The target was a toxin from Tenacibaculum, possibly a single domain of it: MSKLNYQLRKEAQFDLEDIFDYSQDNFGLDIAIKYLNELENTFFNLCEYPHIGKDRSEIKFVVYSFVHKEHLILNKITETKIDILRVLHQSRDLPRFIKYL

The starting antibody Fv, with heavy and light chains each numbered sequentially: VH: DVQLQESGPSLVKPSQTLSLTCSVTGDGRALLGQSWIRKFPGNRLEYMGYVNYFGQLNYNPSLKSRISITRDTSKNQYYLDLNSVTTEDTATYYCANFLRGYWGQGTLVTVSA VL: DIVLTQSPATLSVTPGNSVSLSCRASQSVSNFLHWYQQKSHESPRLLIKAASTRASGIPSRFSGSGSGTDFTLSINSVETEDFGMYFCQQFFYNHETFGGGTKLEIK

Predicted starting complex, target first:
Amino acid sequence: MSKLNYQLRKEAQFDLEDIFDYSQDNFGLDIAIKYLNELENTFFNLCEYPHIGKDRSEIKFVVYSFVHKEHLILNKITETKIDILRVLHQSRDLPRFIKYL
Amino acid sequence: DVQLQESGPSLVKPSQTLSLTCSVTGDGRALLGQSWIRKFPGNRLEYMGYVNYFGQLNYNPSLKSRISITRDTSKNQYYLDLNSVTTEDTATYYCANFLRGYWGQGTLVTVSA
Amino acid sequence: DIVLTQSPATLSVTPGNSVSLSCRASQSVSNFLHWYQQKSHESPRLLIKAASTRASGIPSRFSGSGSGTDFTLSINSVETEDFGMYFCQQFFYNHETFGGGTKLEIK
């Protein structure tokens, strides 16, 4: 059985850059780097166990969500990969925001 | 401040491989991606490819058979190899972080016999 | 490939007047479009990120608007230091592309 890989959408890459900037500005470089590495480990966990995220099928298309600390990871699952759509701060209005995915 | 600096040969002969290095210095804003872009005579800009912090690669399809982008995270350096160059590869080459809009100074590479 | 078409190719303006530069994408790029300024013998300088957010240190006379396929860079009261080339760049798709540029020159 093939192991899935993950792919970051441009929106998710942009989200990660913003998270890094915020972390570095408020908590310093070492914490910011550690948090990026923790997020990638979470992406790998989603690759290994694709269905540990919450199914959000109430939206237009199949999307999963998974919480890592203060952030919500939105993803899709395909035959070959985990498609990381967004990495959003949990305080955001998720139902409205998801409609634009 | 983050600074990007391109280095490598300024003159390359046709059919050889063009090899450039991008060195990243400054504060520890780990640049989550480094792109290579070139500007031809006449001011046309062309995206060549990128590698992100996690090692994922993307190449311009028009260059995919000739390009290789690699990195050395311990040296904070990114590398561009462009194989089988012709005079049409004469350009100023930049490394850049496209999400932050940071660009190096650029290095002019002339491909000439 | 996503083609970015910038118009006009050249724009002549008297300092003090306002101008608008257009960038049109061949298909939607959402708001994932940057505007750059490049003067002779300099590296590109980011002016507007993500269609409408002014980059750090950029004067307030620069502004961006639009989304999807139609984008505008506006310069209120052009100053002599603003003359040069302006490029748009989409970064929505894996293969990012640049517009052909607009040259802003003194009338």

All structures and binding outcomes described here were computed, not measured.

The first candidate carried heavy R29N in CDR-H1 and was a poorer predicted binder. The arginine had formed salt bridges with target D21 and D25, whereas asparagine made no lasting contact. A short, neutral side chain probably had neither the reach nor the charge for this acidic patch, and R29 was kept.

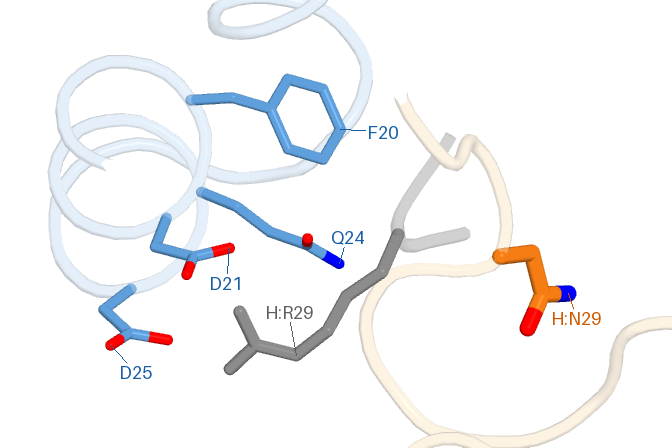
Heavy R29N is shown near target F20, D21, Q24 and D25, with the old side chain gray, the new one orange and the target's residues blue. These views use one predicted model apiece and draw its polar contacts as dashes; the text goes by what most predictions agree on, which may be fewer bonds.

Heavy Q56F, in CDR-H2, was predicted to weaken binding greatly. The glutamine had rested against target Y6, a strand residue, and hydrogen-bonded to its backbone. Phenylalanine cannot make that bond, which may have mattered, but the complex could not be modelled with confidence, so the cause remained uncertain. The parent sequence stayed as it was.

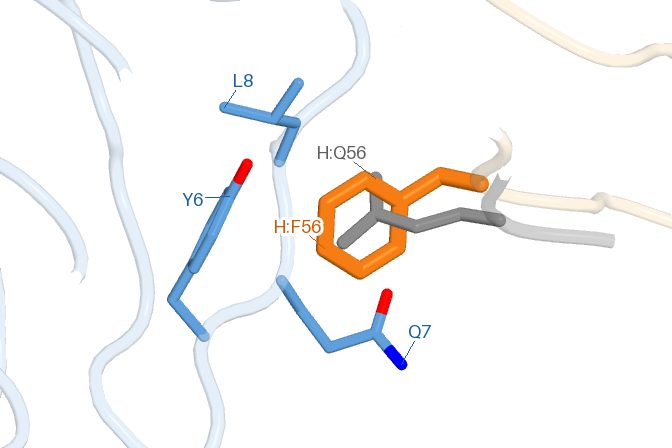
Heavy Q56F is shown with target Y6, Q7 and L8.

For heavy Y53F, also in CDR-H2, the predicted effect was positive. The tyrosine had hydrogen-bonded to target N37, while phenylalanine settled against target F20, I33 and L36. Removing the hydroxyl apparently let the ring trade a polar contact for a better fit among hydrophobic helix residues. Elsewhere, heavy Q56 gained a hydrogen bond to target Y6, and heavy R100 lost its salt bridge to target D18. This candidate became the parent sequence.

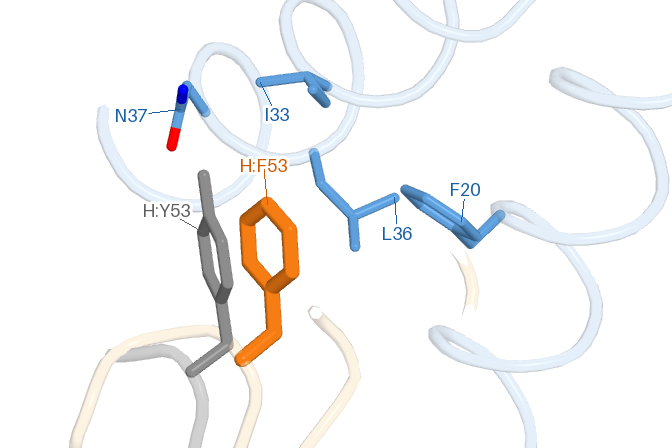
Heavy Y53F is shown with target F20, I33, L36 and N37.

Heavy F54V in CDR-H2, combined with heavy L99Q in CDR-H3, gave a much poorer predicted binder. In the parent sequence, F54 lay against target L8, L16, L36 and E40, and L99 against target F14 and E17. Both substitutions removed hydrophobic surface, one by shrinking the side chain and the other by making it polar. No reliable binding arrangement emerged, and the loss could not be assigned to either one. Both were dropped.

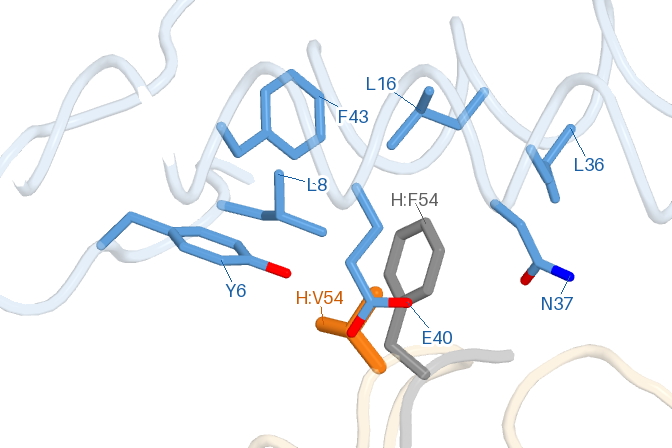
Heavy F54V is shown among target Y6, L8, L16, L36, N37, E40 and F43.

Heavy L99Y, on its own, was predicted to strengthen binding. Tyrosine preserved the leucine's contacts with target F14 and E17 and extended to target D18, which it both touched and hydrogen-bonded. A ring with a polar tip seemed well matched to a helix face where an aromatic residue lies beside acidic ones. Neighbouring heavy R100 also gained a salt bridge to target E17 and a hydrogen bond to its backbone. Y99 was carried forward.

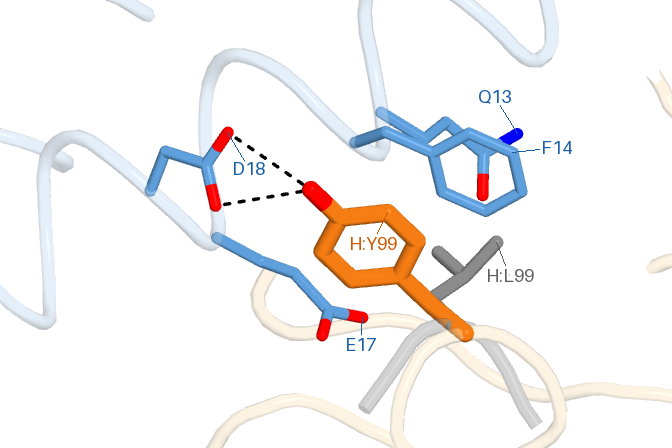
Heavy L99Y is shown with target Q13, F14, E17 and D18.

The next candidate, heavy R29Q, had a negative predicted effect. Arginine had lain along target F20 and D21 while pairing with target D21 and D25, but glutamine only grazed target D21 and Q24. The backbone of heavy G28 also lost a hydrogen bond to target Q24. Since glutamine, like the shorter asparagine, fell short of arginine, positive charge was probably part of what this position needed. R29 stayed.

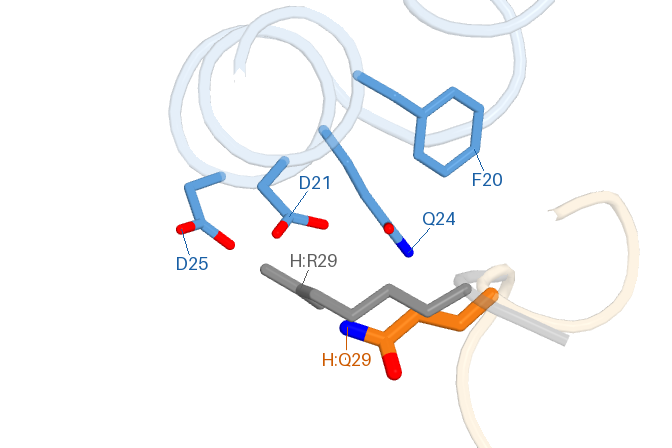
Heavy R29Q is shown with target F20, D21, Q24 and D25.

Together, heavy L32F in CDR-H1 and heavy F54M were predicted to weaken binding sharply. Phenylalanine at 32 touched target E17 and F20, just as leucine had. Methionine at 54 retained only target E40, giving up L8, L16 and L36. Heavy F53 exchanged target I33 for L16, heavy F98 reached target F14, and heavy Q56 gained a bond to the backbone of target Y6. The lost packing against the leucines was the likeliest explanation, although neither substitution was tested alone. The parent sequence was retained.

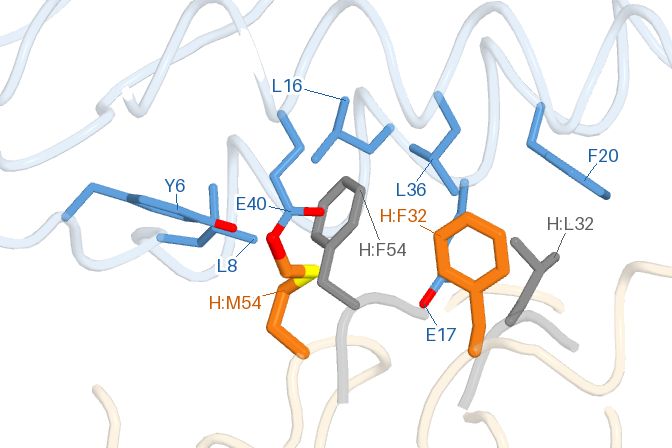
Heavy F54M and L32F are shown with target Y6, L8, L16, E17, F20, L36 and E40.

A candidate pairing heavy L31Y in CDR-H1 with heavy Y99K was a poorer predicted binder. The larger residue at 31 added target L29 to the existing contact with target I33. Lysine at 99 stayed against target F14, hydrogen-bonded to its backbone and formed a salt bridge with target D18, but lost the tyrosine's packing against target E17 and D18. Heavy R100 also lost its bond to the backbone of target E17. A charge pair may have been an inadequate replacement for the ring, though L31Y could equally have been responsible. Neither was kept.

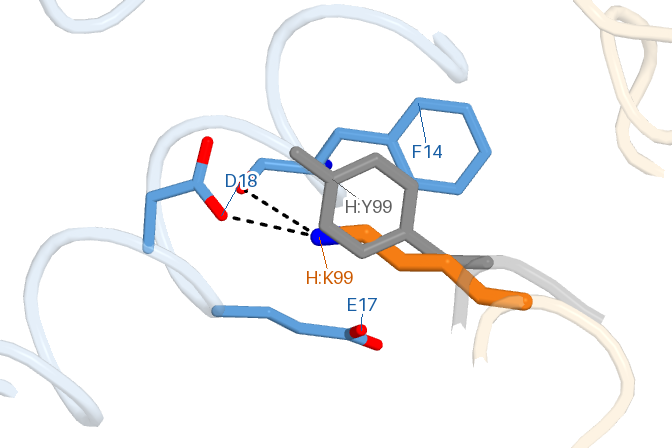
Heavy Y99K is shown with target F14, E17 and D18.

With heavy L31T, heavy Y50T in CDR-H2 and heavy Y99L, the predicted effect was negative. Threonine at 31 lost hold of target I33, and threonine at 50 gave up the tyrosine's faint contacts with target Q13 and E17. Leucine at 99 still met target F14 and E17 but no longer engaged D18. That reversal undid an earlier predicted gain and probably contributed, while the cost of the threonines could not be separated. The parent sequence was unchanged.

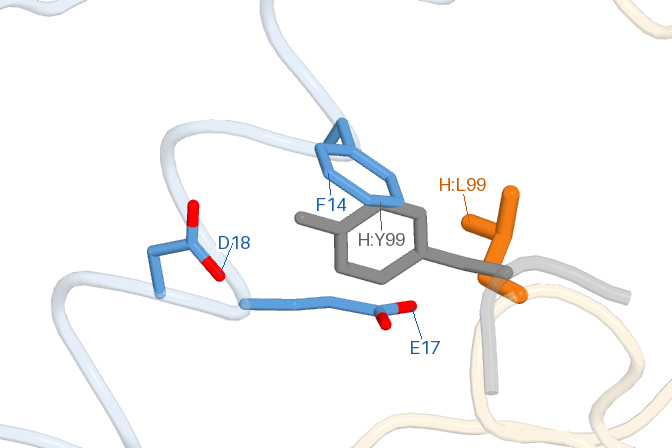
Heavy Y99L is shown with target F14, E17 and D18.

Heavy F53I was predicted to weaken binding. Isoleucine kept target F20 and L36, lost I33, and picked up L16 and E17. Heavy F54 additionally reached target F43, and heavy R100 regained its salt bridge to target D18. The contacts alone did not explain the decline, though a flat nonpolar ring may have fitted this surface better than a branched side chain. F53 remained.

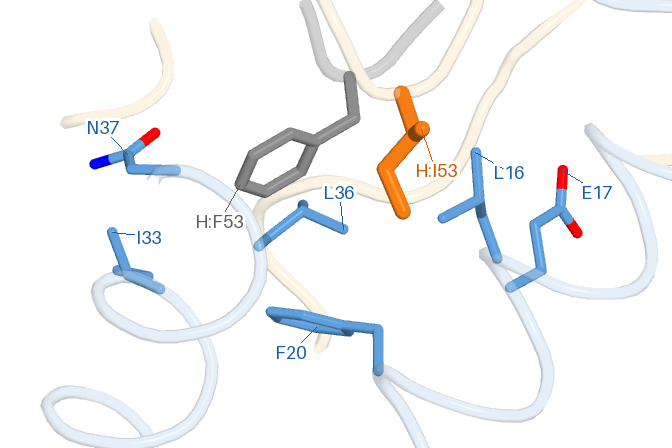
Heavy F53I is shown with target L16, E17, F20, I33, L36 and N37.

Heavy L31F, light F32I in CDR-L1 and light N94F in CDR-L3 together made a poorer predicted binder. Phenylalanine at heavy 31 touched target L29 as well as I33. Isoleucine at light 32 lost the contact with target E11, and phenylalanine at light 94 merely brushed target K10, where asparagine had brushed both Q7 and K10. Hydrophobic residues plausibly offered little to this polar region, but no single cause was isolated. All three were discarded.

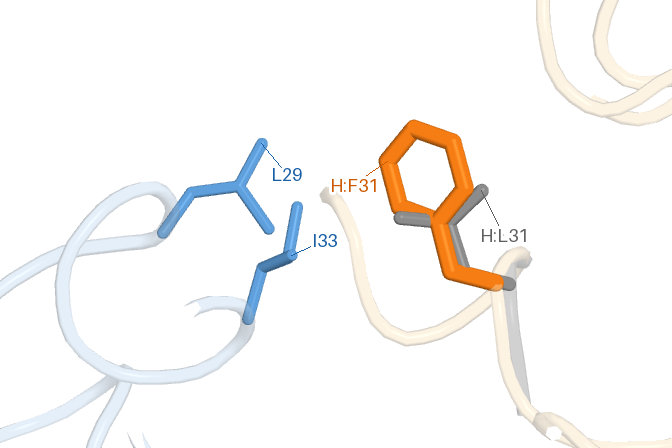
Heavy L31F is shown with target L29 and I33.

Heavy Y99W left predicted binding essentially unchanged. Like tyrosine, tryptophan lay against target F14 and E17 and hydrogen-bonded to target D18, although it no longer packed against D18. Heavy R100 lost its salt bridge and backbone bond to target E17 at no evident net cost. The result suggested that either aromatic hydrogen-bond donor could serve here. The parent sequence kept Y99.

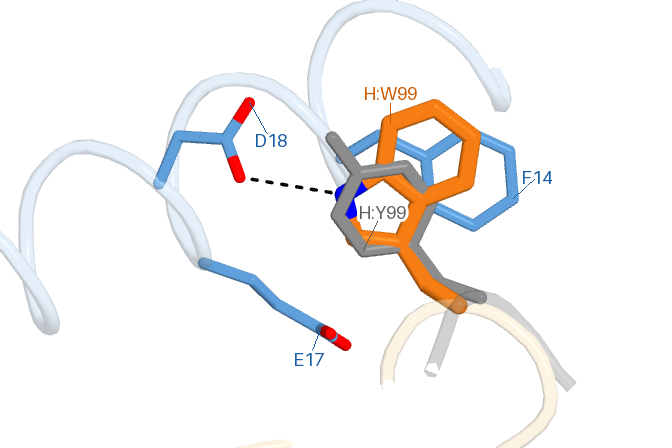
Heavy Y99W is shown with target F14, E17 and D18.

Heavy Q56R with light F32R was predicted to strengthen binding. Arginine at heavy 56 stayed against target Y6 and hydrogen-bonded to its backbone, preserving a polar link that phenylalanine could not have offered. At light 32, simple packing against target E11 became a salt bridge. That charge pairing was an attractive explanation, but the gain belonged to the pair, and both entered the parent sequence.

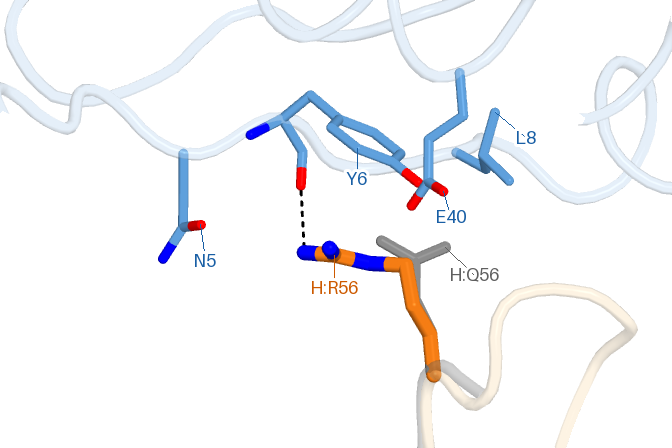
Heavy Q56R is shown with target N5, Y6, L8 and E40.

Heavy Y50D, heavy N58E in CDR-H2 and heavy F98Y in CDR-H3 yielded a better predicted binder. Aspartate at 50 replaced marginal contacts with target Q13 and E17 by a salt bridge to target K10. Positions 58 and 98 had made no steady contact, and now E58 grazed target Q7 while Y98 grazed target K10 and F14. Heavy R100 gained packing against target E17 and a salt bridge to D18, losing its bond to the E17 backbone. Light N31 reached target Y100, while heavy R29 left target F20 and heavy Y99 left target E17. Pairing an acid with the target's lysine plausibly helped, though its share was not isolated. All three were carried forward.

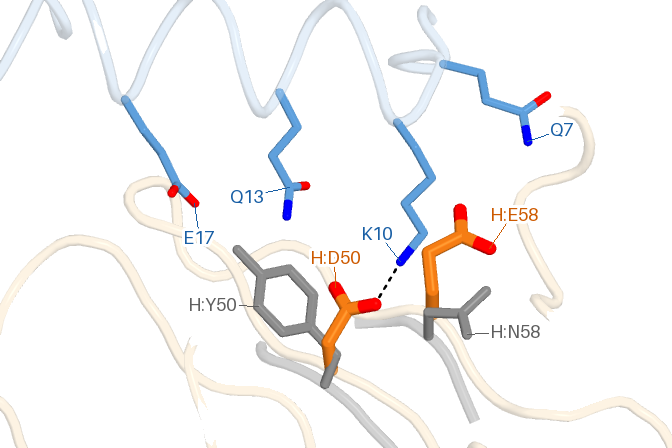
Heavy Y50D and N58E are shown with target Q7, K10, Q13 and E17.

For heavy R100H in CDR-H3, the predicted effect was negative. Arginine had lain along target E17 and formed salt bridges with D18 and D21, whereas histidine only just reached D21. Light N31 and R32 also lost contacts with target Y100, and light F91 with target K10. A shorter, mostly neutral side chain probably could not span the acidic cluster, and heavy R100 was retained.

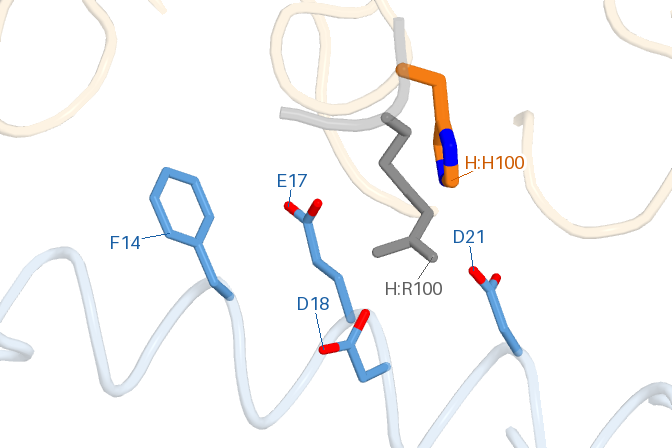
Heavy R100H is shown with target F14, E17, D18 and D21.

The best design overall combined heavy Y50D, Y53F, Q56R, N58E, F98Y and L99Y with light F32R. It had a confidently modelled interface and was a far better predicted binder than the start.

Its sequence was: VH: DVQLQESGPSLVKPSQTLSLTCSVTGDGRALLGQSWIRKFPGNRLEYMGDVNFFGRLEYNPSLKSRISITRDTSKNQYYLDLNSVTTEDTATYYCANYYRGYWGQGTLVTVSA VL: DIVLTQSPATLSVTPGNSVSLSCRASQSVSNRLHWYQQKSHESPRLLIKAASTRASGIPSRFSGSGSGTDFTLSINSVETEDFGMYFCQQFFYNHETFGGGTKLEIK

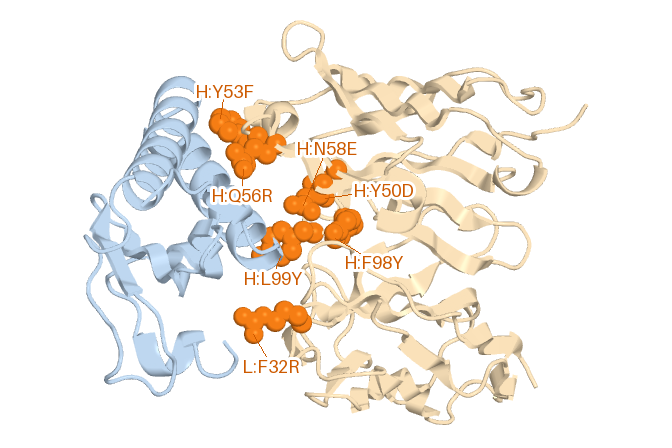
The whole final complex is shown with the target pale blue, the binder pale orange and the side chains that differ from the start as orange spheres.

The predictions favored a hydrophobic center surrounded by matched charges. Heavy F53 and F54 covered target L8, L16, F20, I33 and L36, flanked by heavy L31 and L32. Heavy 99 did best with an aromatic donor, tyrosine or tryptophan, reaching target F14 and D18. Arginines at heavy 29 and 100 served the acidic stripe of target E17, D18, D21 and D25. With support only from combined substitutions, the predictions also favored an acid at heavy 50 facing target K10, which light E96 also paired with, and arginines at heavy 56 beside target Y6 and light 32 beside target E11. Light R32 did, however, sit close to the like charge of target R86.

The predictions argued against shorter, neutral replacements for heavy R29 or R100, tyrosine or isoleucine at heavy 53, and phenylalanine at heavy 56. Candidates that removed the ring at heavy 54 or replaced heavy L31 also fared worse, though always alongside other substitutions.